Side-chain replacements in an antibody Fv directed at Transposase orfB

A surface that mixes charged and greasy side chains poses a double problem: a binder must cover the nonpolar groups without leaving the polar ones stripped of water and short of partners. The site considered here, on Transposase orfB from Roseobacteraceae, is of this kind, with arginines, acids, leucines and aromatic rings spread over helices and loops. All structures and outcomes below come from a structure prediction model, and none has been tested experimentally.

The target sequence is: MSVGRLEEERLVAGMIELTRQYGRYGYRRTAALLRDAGWQVNDKRVERLWRREGLKVPMNDQRRGGSG

The starting antibody Fv is: VH: QVQLVQSGAEVKKPGASVKVSCKASGYTSDFLEMHWVRQAPGQGLEWMGTINLDFGKTNYAQKFQGRVSMTRDTSTSTVYMELSSLRYEDTAVYYCARLALFLKSGNGPGLAKALDYWGQGTLVTVSS VL: QSVLTQPASVSGSPGQSITISCTGTSSDVGGYNYVSWYQQHPGKAPKLMIYEASNRPSGVSSRFSGSKSGNTASLTISGLQAEDEADYYCFSLDSNNIAVFGGGTKLTVL

Folding the sequences together gives this model.
């Protein structure tokens, strides 16, 4: 198992945990919080993983939606 | 580097209110939650509550419910804590502290929470 | 129990190791709450020393370590130094960011 795959699994776990605790945030705010926690990750990577994992955009869409 | 700068010391009479400010500077001030903690002279730390900076949602310790109000002004990166109906036992140093997210070590789920940056403290003295 | 239980004081000699306990319940320390430790020197704001029971933030000496077993978290300071003389607080935070501090422990270095 490559180091990159393990790192990505931890990143995805962090994304899911943030979504569960803070359900009003989208992928851009989630990416910012992950960077504050120490991840070297950009919005595009988080958006891609967000879509892959099926995480929903909140019903009150205050963020500009993005699709890649 | 994040700095949290609080307003200066205050002297209040019993029954009055006090409003302490906490301003984030030196960083984008893009942080998740601000907590308030007080410490009476010679005593331990006492958690008062928290405010979410994106949506303004608050959670207060039951002891302060009804007397404390936490607000934020996103345009100035400032959070406020107001304590009303002051009593002599409210004499304390009041701290703001930022909730930070951290990577967990090892394989578990990726995030932990703790208070990483603290303001310098604001002494509030309640005296007649 | 809304307050976490810590000893009021502990002491040690330079070079020794000491451990400070923090006992809660199965719903906080023994459960899923985030447990952290803070050091406070007189007249100063608290400083984060340990997060998630056993992790050190950047810049904290490796002499500080933490652990958790059952309903008790522990902070251990090895190679005790004079500057370690301070008050130490454990802290428990739930997923809704509702929190409580322990009563605090005064560490004296003799």
């Amino acid at each position: 198992m490559s180091v990159g795959r393990l790192e990505e699994e931890r990143l995805v776990a962090g994304m899911i945990e943030l979504t569960r605790q803070y359900g009003r945030y989208g992928y851009r705010r989630t990416a910012a919080l992950l960077r504050d926690a120490g991840w070297q990750v950009n919005d595009k990577r988080v958006e891609r993983l967000w879509r892959r994992e099926g995480l929903k955009v909140p019903m009150n869409d205050q963020r500009r939606g993005g699709s890649g | 580097q994040v700095q949290l700068v609080q307003s200066g010391a205050e002297v209040k009479k019993p029954g009055a209110s006090v409003k302490v400010s906490c301003k984030a500077s030196g960083y984008t001030s893009d942080f998740l939650e601000m907590h308030w903690v007080r410490q009476a002279p010679g005593q331990g730390l006492e958690w008062m509550g928290t405010i979410n900076l994106d949506f303004g949602k608050t959670n207060y310790a039951q002891k302060f419910q009804g007397r404390v109000s936490m607000t934020r002004d996103t345009s100035t990166s400032t959070v406020y804590m107001e304590l009303s109906s002051l009593r002599y036992e409210d004499t304390a140093v009041y701290y703001c502290a930022r909730l930070a997210l951290f990577l967990k070590s090892g394989n578990g789920p990726g995030l932990a929470k703790a208070l990483d940056y603290w303001g310098q403290g604001t002494l509030v003295t309640v005296s007649s | 129990q809304s307050v976490l239980t810590q000893p009021a004081s502990v002491s040690g000699s330079p070079g020794q190791s000491i451990t400070i306990s923090c006992t809660g319940t199965s719903s906080d320390v023994g459960g899923y709450n985030y447990v952290s430790w803070y050091q406070q020197h007189p007249g100063k704001a608290p400083k984060l020393m340990i997060y998630e029971a056993s992790n050190r933030p950047s810049g904290v000496s490796s002499r500080f370590s933490g652990s958790k077993s059952g309903n008790t978290a522990s902070l251990t300071i090895s190679g005790l130094q004079a500057e370690d003389e301070a008050d130490y607080y454990c802290f428990s935070l739930d997923s809704n960011n509702i929190a409580v501090f322990g009563g605090g422990t005064k560490l004296t270095v003799l």

Numbering is sequential along each chain and follows no antibody scheme. Binder residues are marked heavy or light, and unmarked residues belong to the target. At the start, heavy CDR-H1 and CDR-H2 lie against Y22, R24, Y25, R29 and L33, heavy CDR-H3 reaches from R10 to W39, and the light chain meets E17, Q21 and Y22. Each round modifies the incumbent, the best design so far, and is compared with it.

In round 1, heavy L101M gives a poorer predicted binder. The original CDR-H3 leucine packs against helical L33, whereas the methionine variant cannot be placed on the target with confidence. Methionine is also nonpolar, so the longer, unbranched side chain may simply be the wrong shape. Leucine stays.

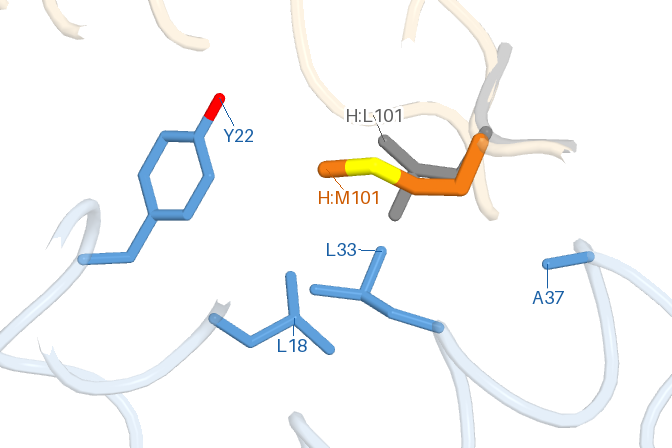
Heavy L101M near target L18, Y22, L33 and A37, with the old side chain gray, the new one orange and target residues blue. Only one of the repeated predictions is pictured each time, with dashes for its possible hydrogen bonds; the text counts only contacts that most of the models share.

Round 2 tests heavy L101V, and predicted binding is much weaker. No dependable binding geometry emerges. Valine is shorter than leucine and branches next to the backbone, so it plausibly falls short of L33. Hydrophobicity alone does not seem to suffice here, and the incumbent stands.

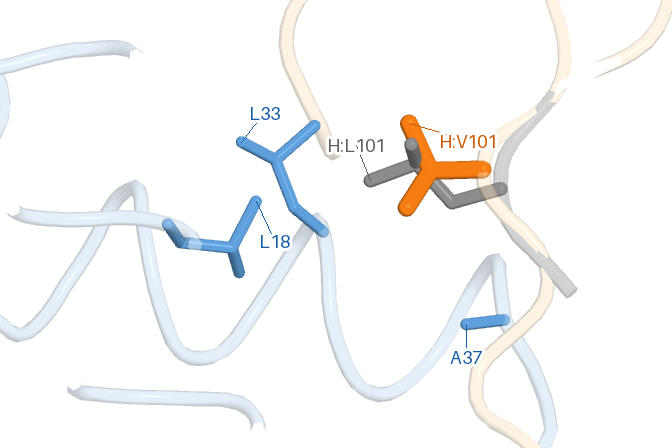
Heavy L101V, laid onto the earlier design's pose, with target L18, L33 and A37.

The round 3 replacement, heavy L111R, is computed to be strongly unfavorable. This CDR-H3 leucine rests on G14 and L18, where the glycine's lack of a side chain lets a nonpolar group approach the helix closely. With arginine the model settles on no clear complex, perhaps because a long, charged side chain is costly to bury there. It is discarded.

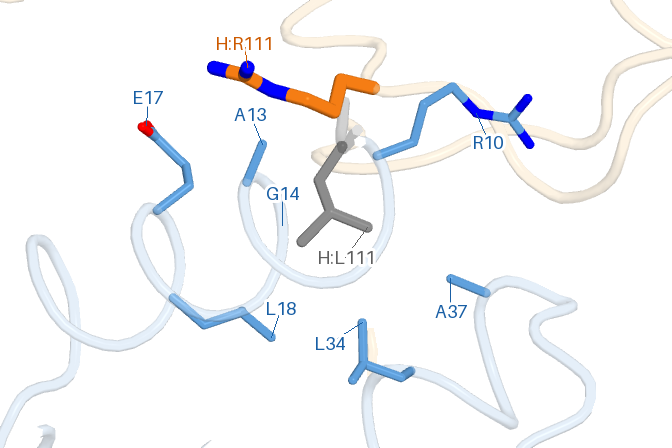
Heavy L111R among target R10, G14, E17, L18 and L34.

Heavy K113F, in round 4, makes a far poorer predicted binder. The lysine, also in CDR-H3, donates hydrogen bonds to Q21 and Y22, which a phenyl ring cannot do. Their loss may explain why the variant's position on the target is uncertain. Lysine is retained.

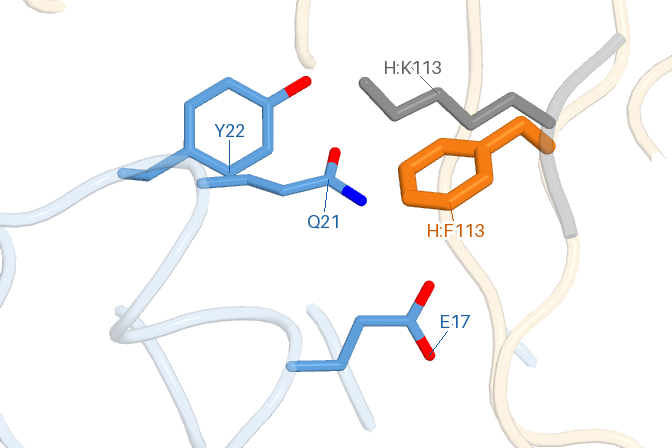
Heavy K113F, superimposed on the earlier design's pose, beside target E17, Q21 and Y22.

With heavy D54N in round 5, predicted binding weakens sharply. The CDR-H2 aspartate packs against Y25, hydrogen-bonds to it and forms a salt bridge with R29. Asparagine has nearly the same shape but no charge, and it yields no reliable complex. The comparison suggests that the charge matters, and aspartate remains.

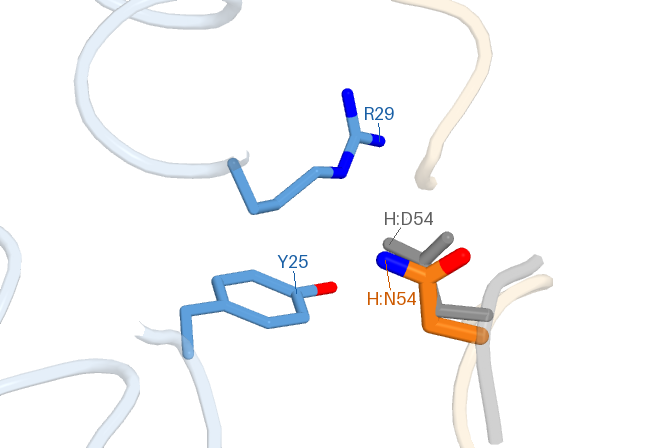
Heavy D54N, laid onto the earlier design's pose, with target Y25 and R29.

Round 6 introduces heavy K113L, which is computed to be highly unfavorable. Like phenylalanine, leucine has no donor to offer Q21 or Y22, and again the binding mode is unresolved. Since aromatic and aliphatic side chains fare alike, the likely common cause is removal of the charged amine. The starting design is still the incumbent.

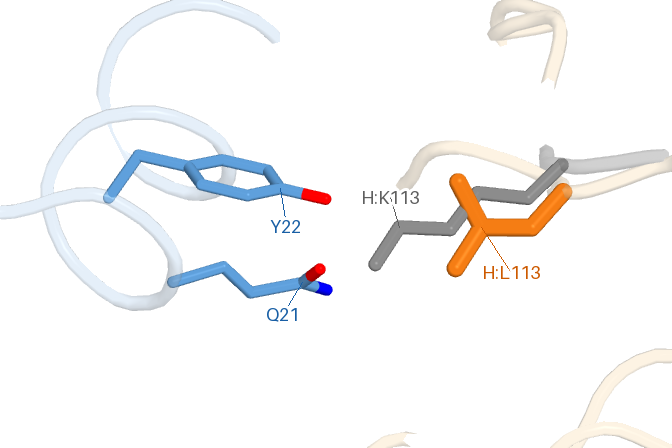
Heavy K113L, placed on the earlier design's pose, next to target Q21 and Y22.

In round 7, heavy L103Q produces a better predicted binder. Both side chains at this CDR-H3 position pack against W39, and the main-chain hydrogen bond with A37 persists. Elsewhere, backbone hydrogen bonds form between heavy S29 and R29 and between heavy L111 and E17, while that between heavy G106 and R10 disappears and heavy D30 nears the like-charged D36. A polar tip may suit the setting, but the contacts give no clear reason for the gain. This variant becomes the incumbent.

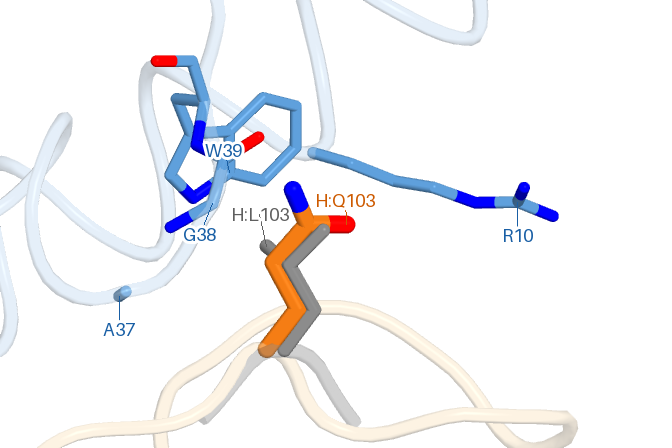
Heavy L103Q with target R10, A37, G38 and W39.

Predicted binding is far weaker in round 8, with heavy L101T. The incumbent's leucine now touches A37 as well as L33, and the threonine variant has no trustworthy placement. Threonine shares valine's short, branched shape and adds a hydroxyl. Together with methionine and valine, it suggests that this patch needs leucine's particular reach and shape, so leucine is kept.

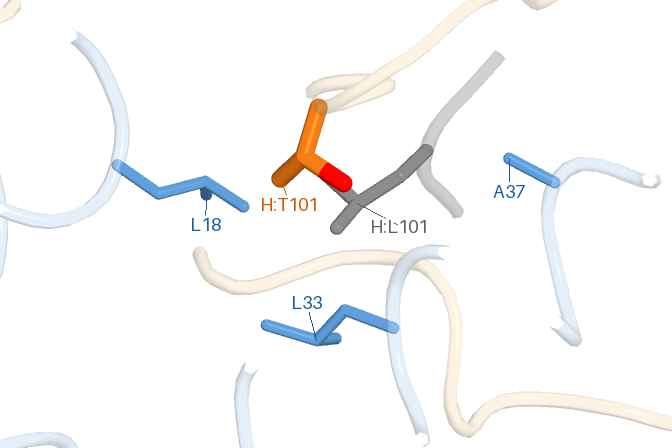
Heavy L101T facing target L18, L33 and A37.

Round 9 brings heavy Q103Y, computed to be unfavorable. Tyrosine preserves the contacts with A37 and W39, adds packing on G38 and hydrogen-bonds to E7. Heavy K104 and heavy G106 bond to R10 through their backbones, and heavy D30 pairs with R29 and leaves D36. Against this, heavy L101 loses A37 and heavy S29 loses R29. The ring may shift the loop, though these contacts do not readily explain the decline. Glutamine stays.

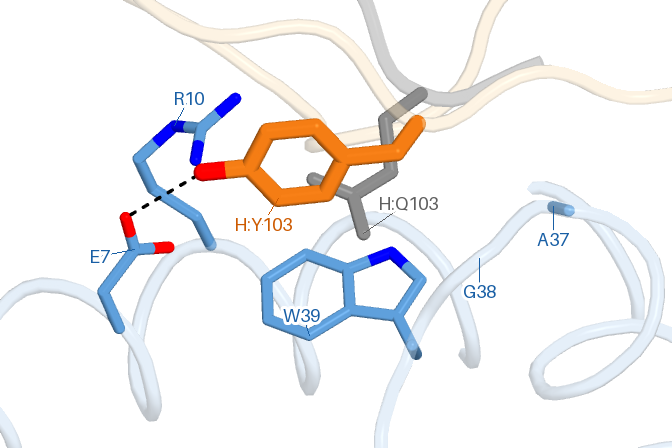
Heavy Q103Y alongside target E7, R10, A37, G38 and W39.

Heavy D54E is the replacement in round 10, and the result is a poorer predicted binder. Glutamate still packs on Y25 and pairs with R29, but lacks the aspartate's hydrogen bond to Y25 and a second salt bridge, to R64, present in the incumbent. Heavy F31 also shifts its backbone hydrogen bond from R29 to Y25. The extra methylene probably misplaces the carboxylate, implying that length matters as well as charge. The replacement is dropped.

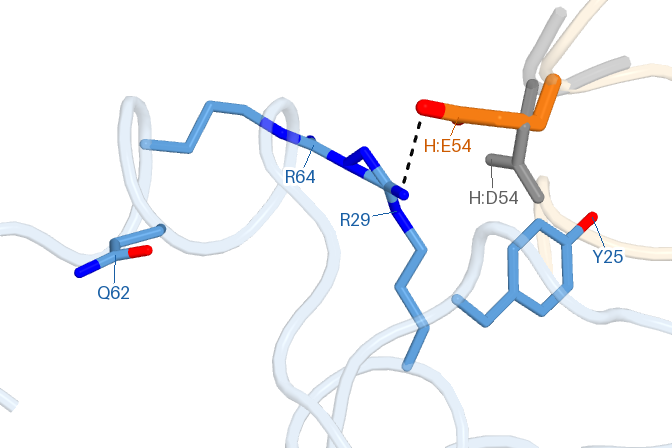
Heavy D54E with target Y25, R29, Q62 and R64.

In round 11, heavy D54P leads to much weaker predicted binding. Proline can supply neither the salt bridges nor the side-chain hydrogen bond to Y25, and it constrains the CDR-H2 backbone. The model finds no convincing arrangement for the complex, and aspartate again remains.

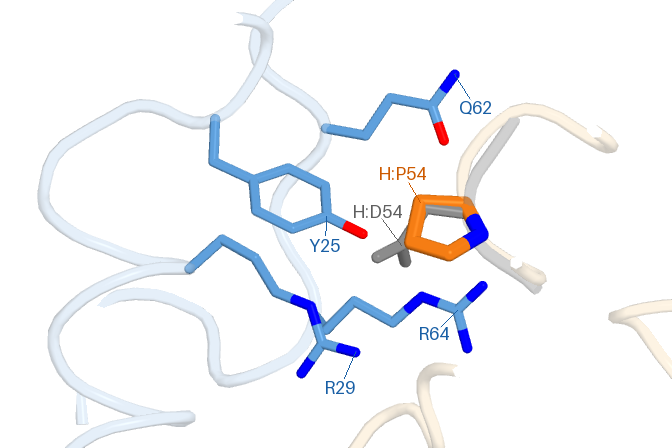
Heavy D54P, overlaid on the earlier design's pose, near target Y25, R29 and R64.

Round 12 combines heavy F55I with heavy Q103L, and the pair is computed to be very unfavorable. In the incumbent, the CDR-H2 phenylalanine packs on R24, Y25 and Q62, while the glutamine meets A37 and W39. The variant's docking is uncertain. Restoring leucine undoes round 7, but the starting design had that leucine and a defined interface, so loss of the flat aromatic ring probably adds to the damage. Neither replacement is kept.

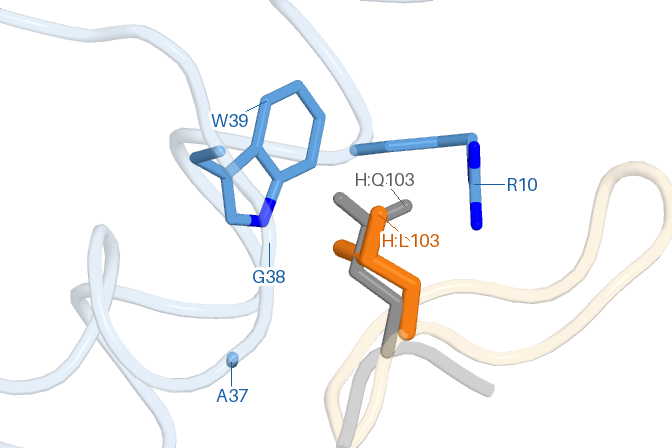
Heavy Q103L, one of the two replacements, with target R10, A37, G38 and W39.

Predicted binding is stronger with heavy K57E in round 13. The CDR-H2 lysine has no consistent target contact, whereas glutamate forms a salt bridge with R24. Heavy L111 also gains packing on W39, and heavy S29 loses its bond to R29. Turning a positive charge near an arginine into a negative one is the likely benefit. The glutamate is carried forward.

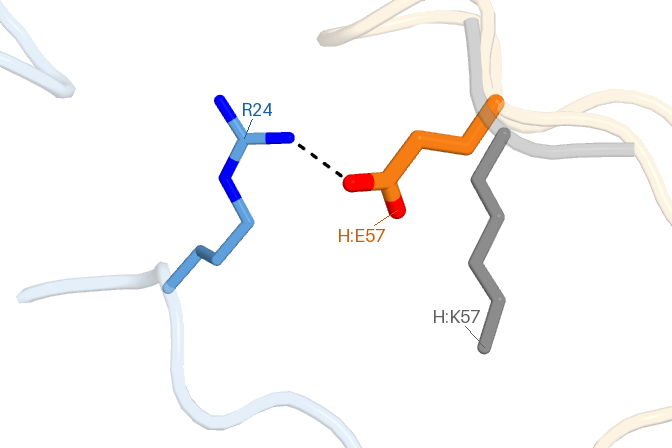
Heavy K57E and target R24.

In round 14, heavy F55Y leaves predicted binding essentially unchanged. Tyrosine packs on R24 and Y25 just as phenylalanine does, and its hydroxyl finds no steady partner. The ring appears to be the useful part, and the incumbent keeps phenylalanine.

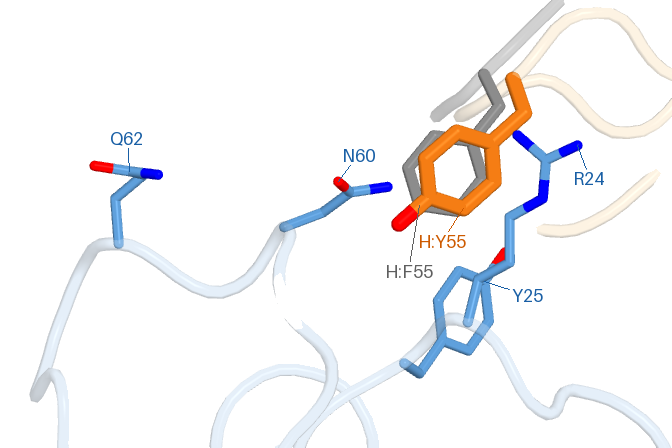
Heavy F55Y with target R24, Y25, N60 and Q62.

Round 15 pairs heavy Q103K with heavy K104S, giving a better predicted binder. The new lysine keeps the A37 and W39 contacts, packs on G38 and forms a salt bridge with E7. The serine bonds to R10 through its backbone, where the incumbent's heavy K104 has no lasting contact. Heavy E33 gains packing on Y22 and heavy G110 a backbone bond to W39. Heavy L111 exchanges its E17 and W39 contacts for L34, and heavy K113 releases Y22. Moving the positive charge to where it reaches E7 may help, but neither replacement is tested alone, so the gain belongs to the pair. Both enter the incumbent.

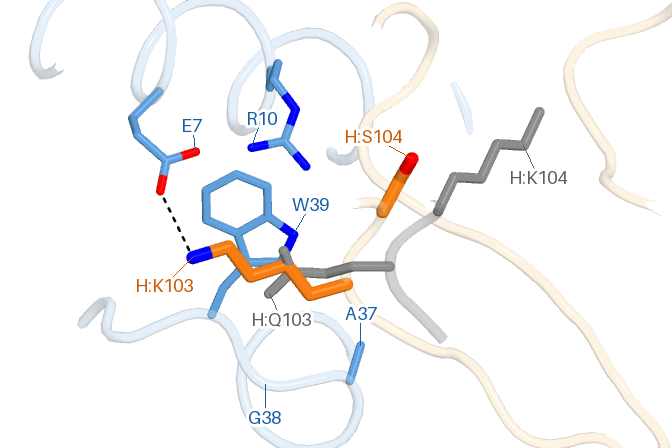
Heavy Q103K and heavy K104S with target E7, R10, A37, G38 and W39.

Heavy F55Y, applied to this incumbent in round 16, is computed to be about neutral. The ring again lies against R24 and Y25. Heavy F31 loses its backbone hydrogen bond to R29, with no evident net cost, and phenylalanine stays.

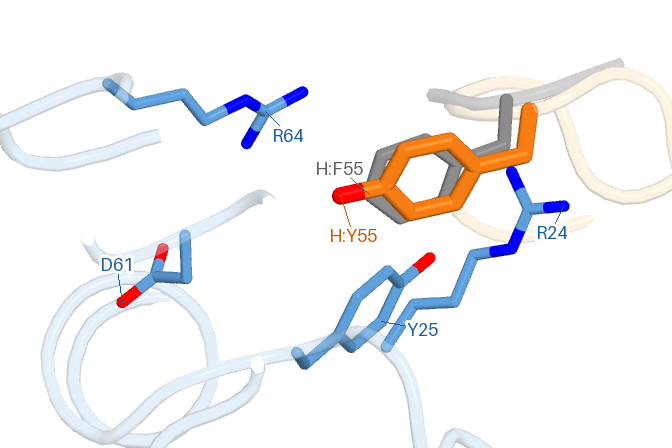
Heavy F55Y near target R24, Y25, D61 and R64.

The replacement in round 17, heavy P109K, is computed to be favorable. The CDR-H3 proline makes a main-chain hydrogen bond with G14, while the lysine uses its backbone to bond with R10. Heavy G106 gives up its own bond to R10, and light Y34 regains a hydrogen bond to E17. Since the lysine's charge has no steady partner, the gain may come from freeing the loop of proline's constraint. The variant becomes the incumbent.

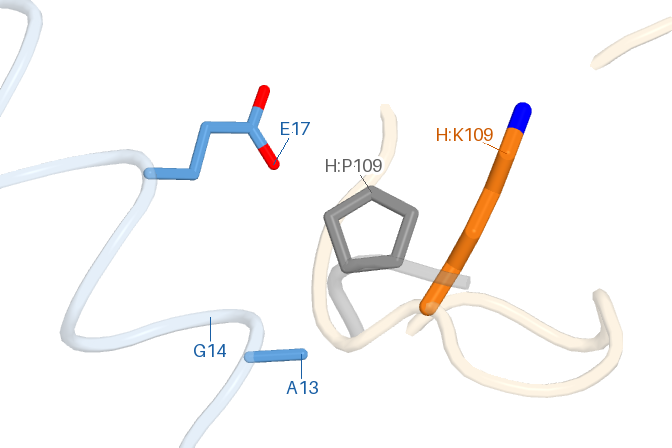
Heavy P109K beside target A13, G14 and E17.

Round 18 returns to heavy F55Y, and predicted binding is about the same. Packing on R24 and Y25 is preserved, although heavy K113 loses the salt bridge it makes with E17 in the incumbent. The hydroxyl again brings no apparent advantage and is not adopted.

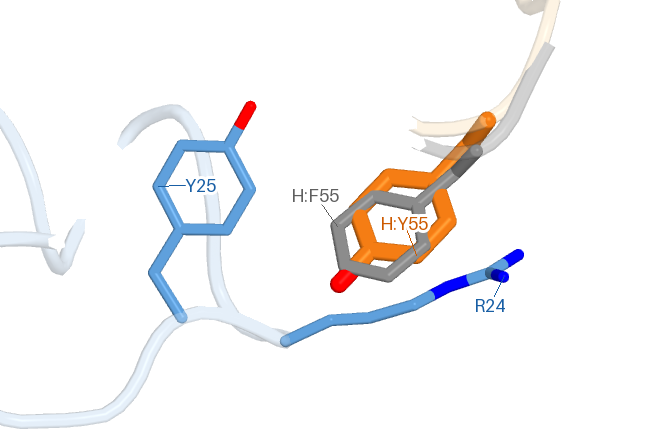
Heavy F55Y against target R24 and Y25.

The best design overall is the round 17 variant, a far better predicted binder than the start, with a confidently modelled interface. It carries heavy K57E, L103K, K104S and P109K, with the light chain unchanged.

Its sequence is: VH: QVQLVQSGAEVKKPGASVKVSCKASGYTSDFLEMHWVRQAPGQGLEWMGTINLDFGETNYAQKFQGRVSMTRDTSTSTVYMELSSLRYEDTAVYYCARLALFKSSGNGKGLAKALDYWGQGTLVTVSS VL: QSVLTQPASVSGSPGQSITISCTGTSSDVGGYNYVSWYQQHPGKAPKLMIYEASNRPSGVSSRFSGSKSGNTASLTISGLQAEDEADYYCFSLDSNNIAVFGGGTKLTVL

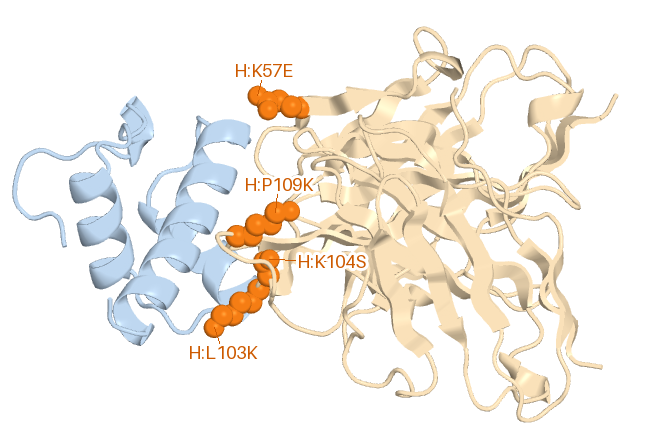
The whole final complex, with the target pale blue, the binder pale orange and side chains that differ from the start shown as orange spheres.

For this target, the predictions favor nonpolar packing surrounded by well-placed charges. Leucine is preferred at heavy 101, against L33 and A37, and at heavy 111, against G14, L18 and L34. Around R24, Y25 and R29, the favored set is a short acid at heavy 54, either phenylalanine or tyrosine at heavy 55, and glutamate at heavy 57. Lysine suits heavy 113, facing E17 and Q21, and also heavy 103, reaching E7 when accompanied by serine at heavy 104. Lysine is favored over proline at heavy 109, where the contact is through the backbone. Heavy L32, E33 and N52 and light Y34, S95 and N97 also contribute to the modelled interface but are never varied.

The predictions argue against reshaping the leucine at heavy 101, putting arginine at heavy 111, making heavy 113 hydrophobic, neutralizing or lengthening the acid at heavy 54, and probably removing the ring at heavy 55. They also disfavor tyrosine at heavy 103 despite its added contacts, so a side chain that touches more of this target does not necessarily make a better predicted binder.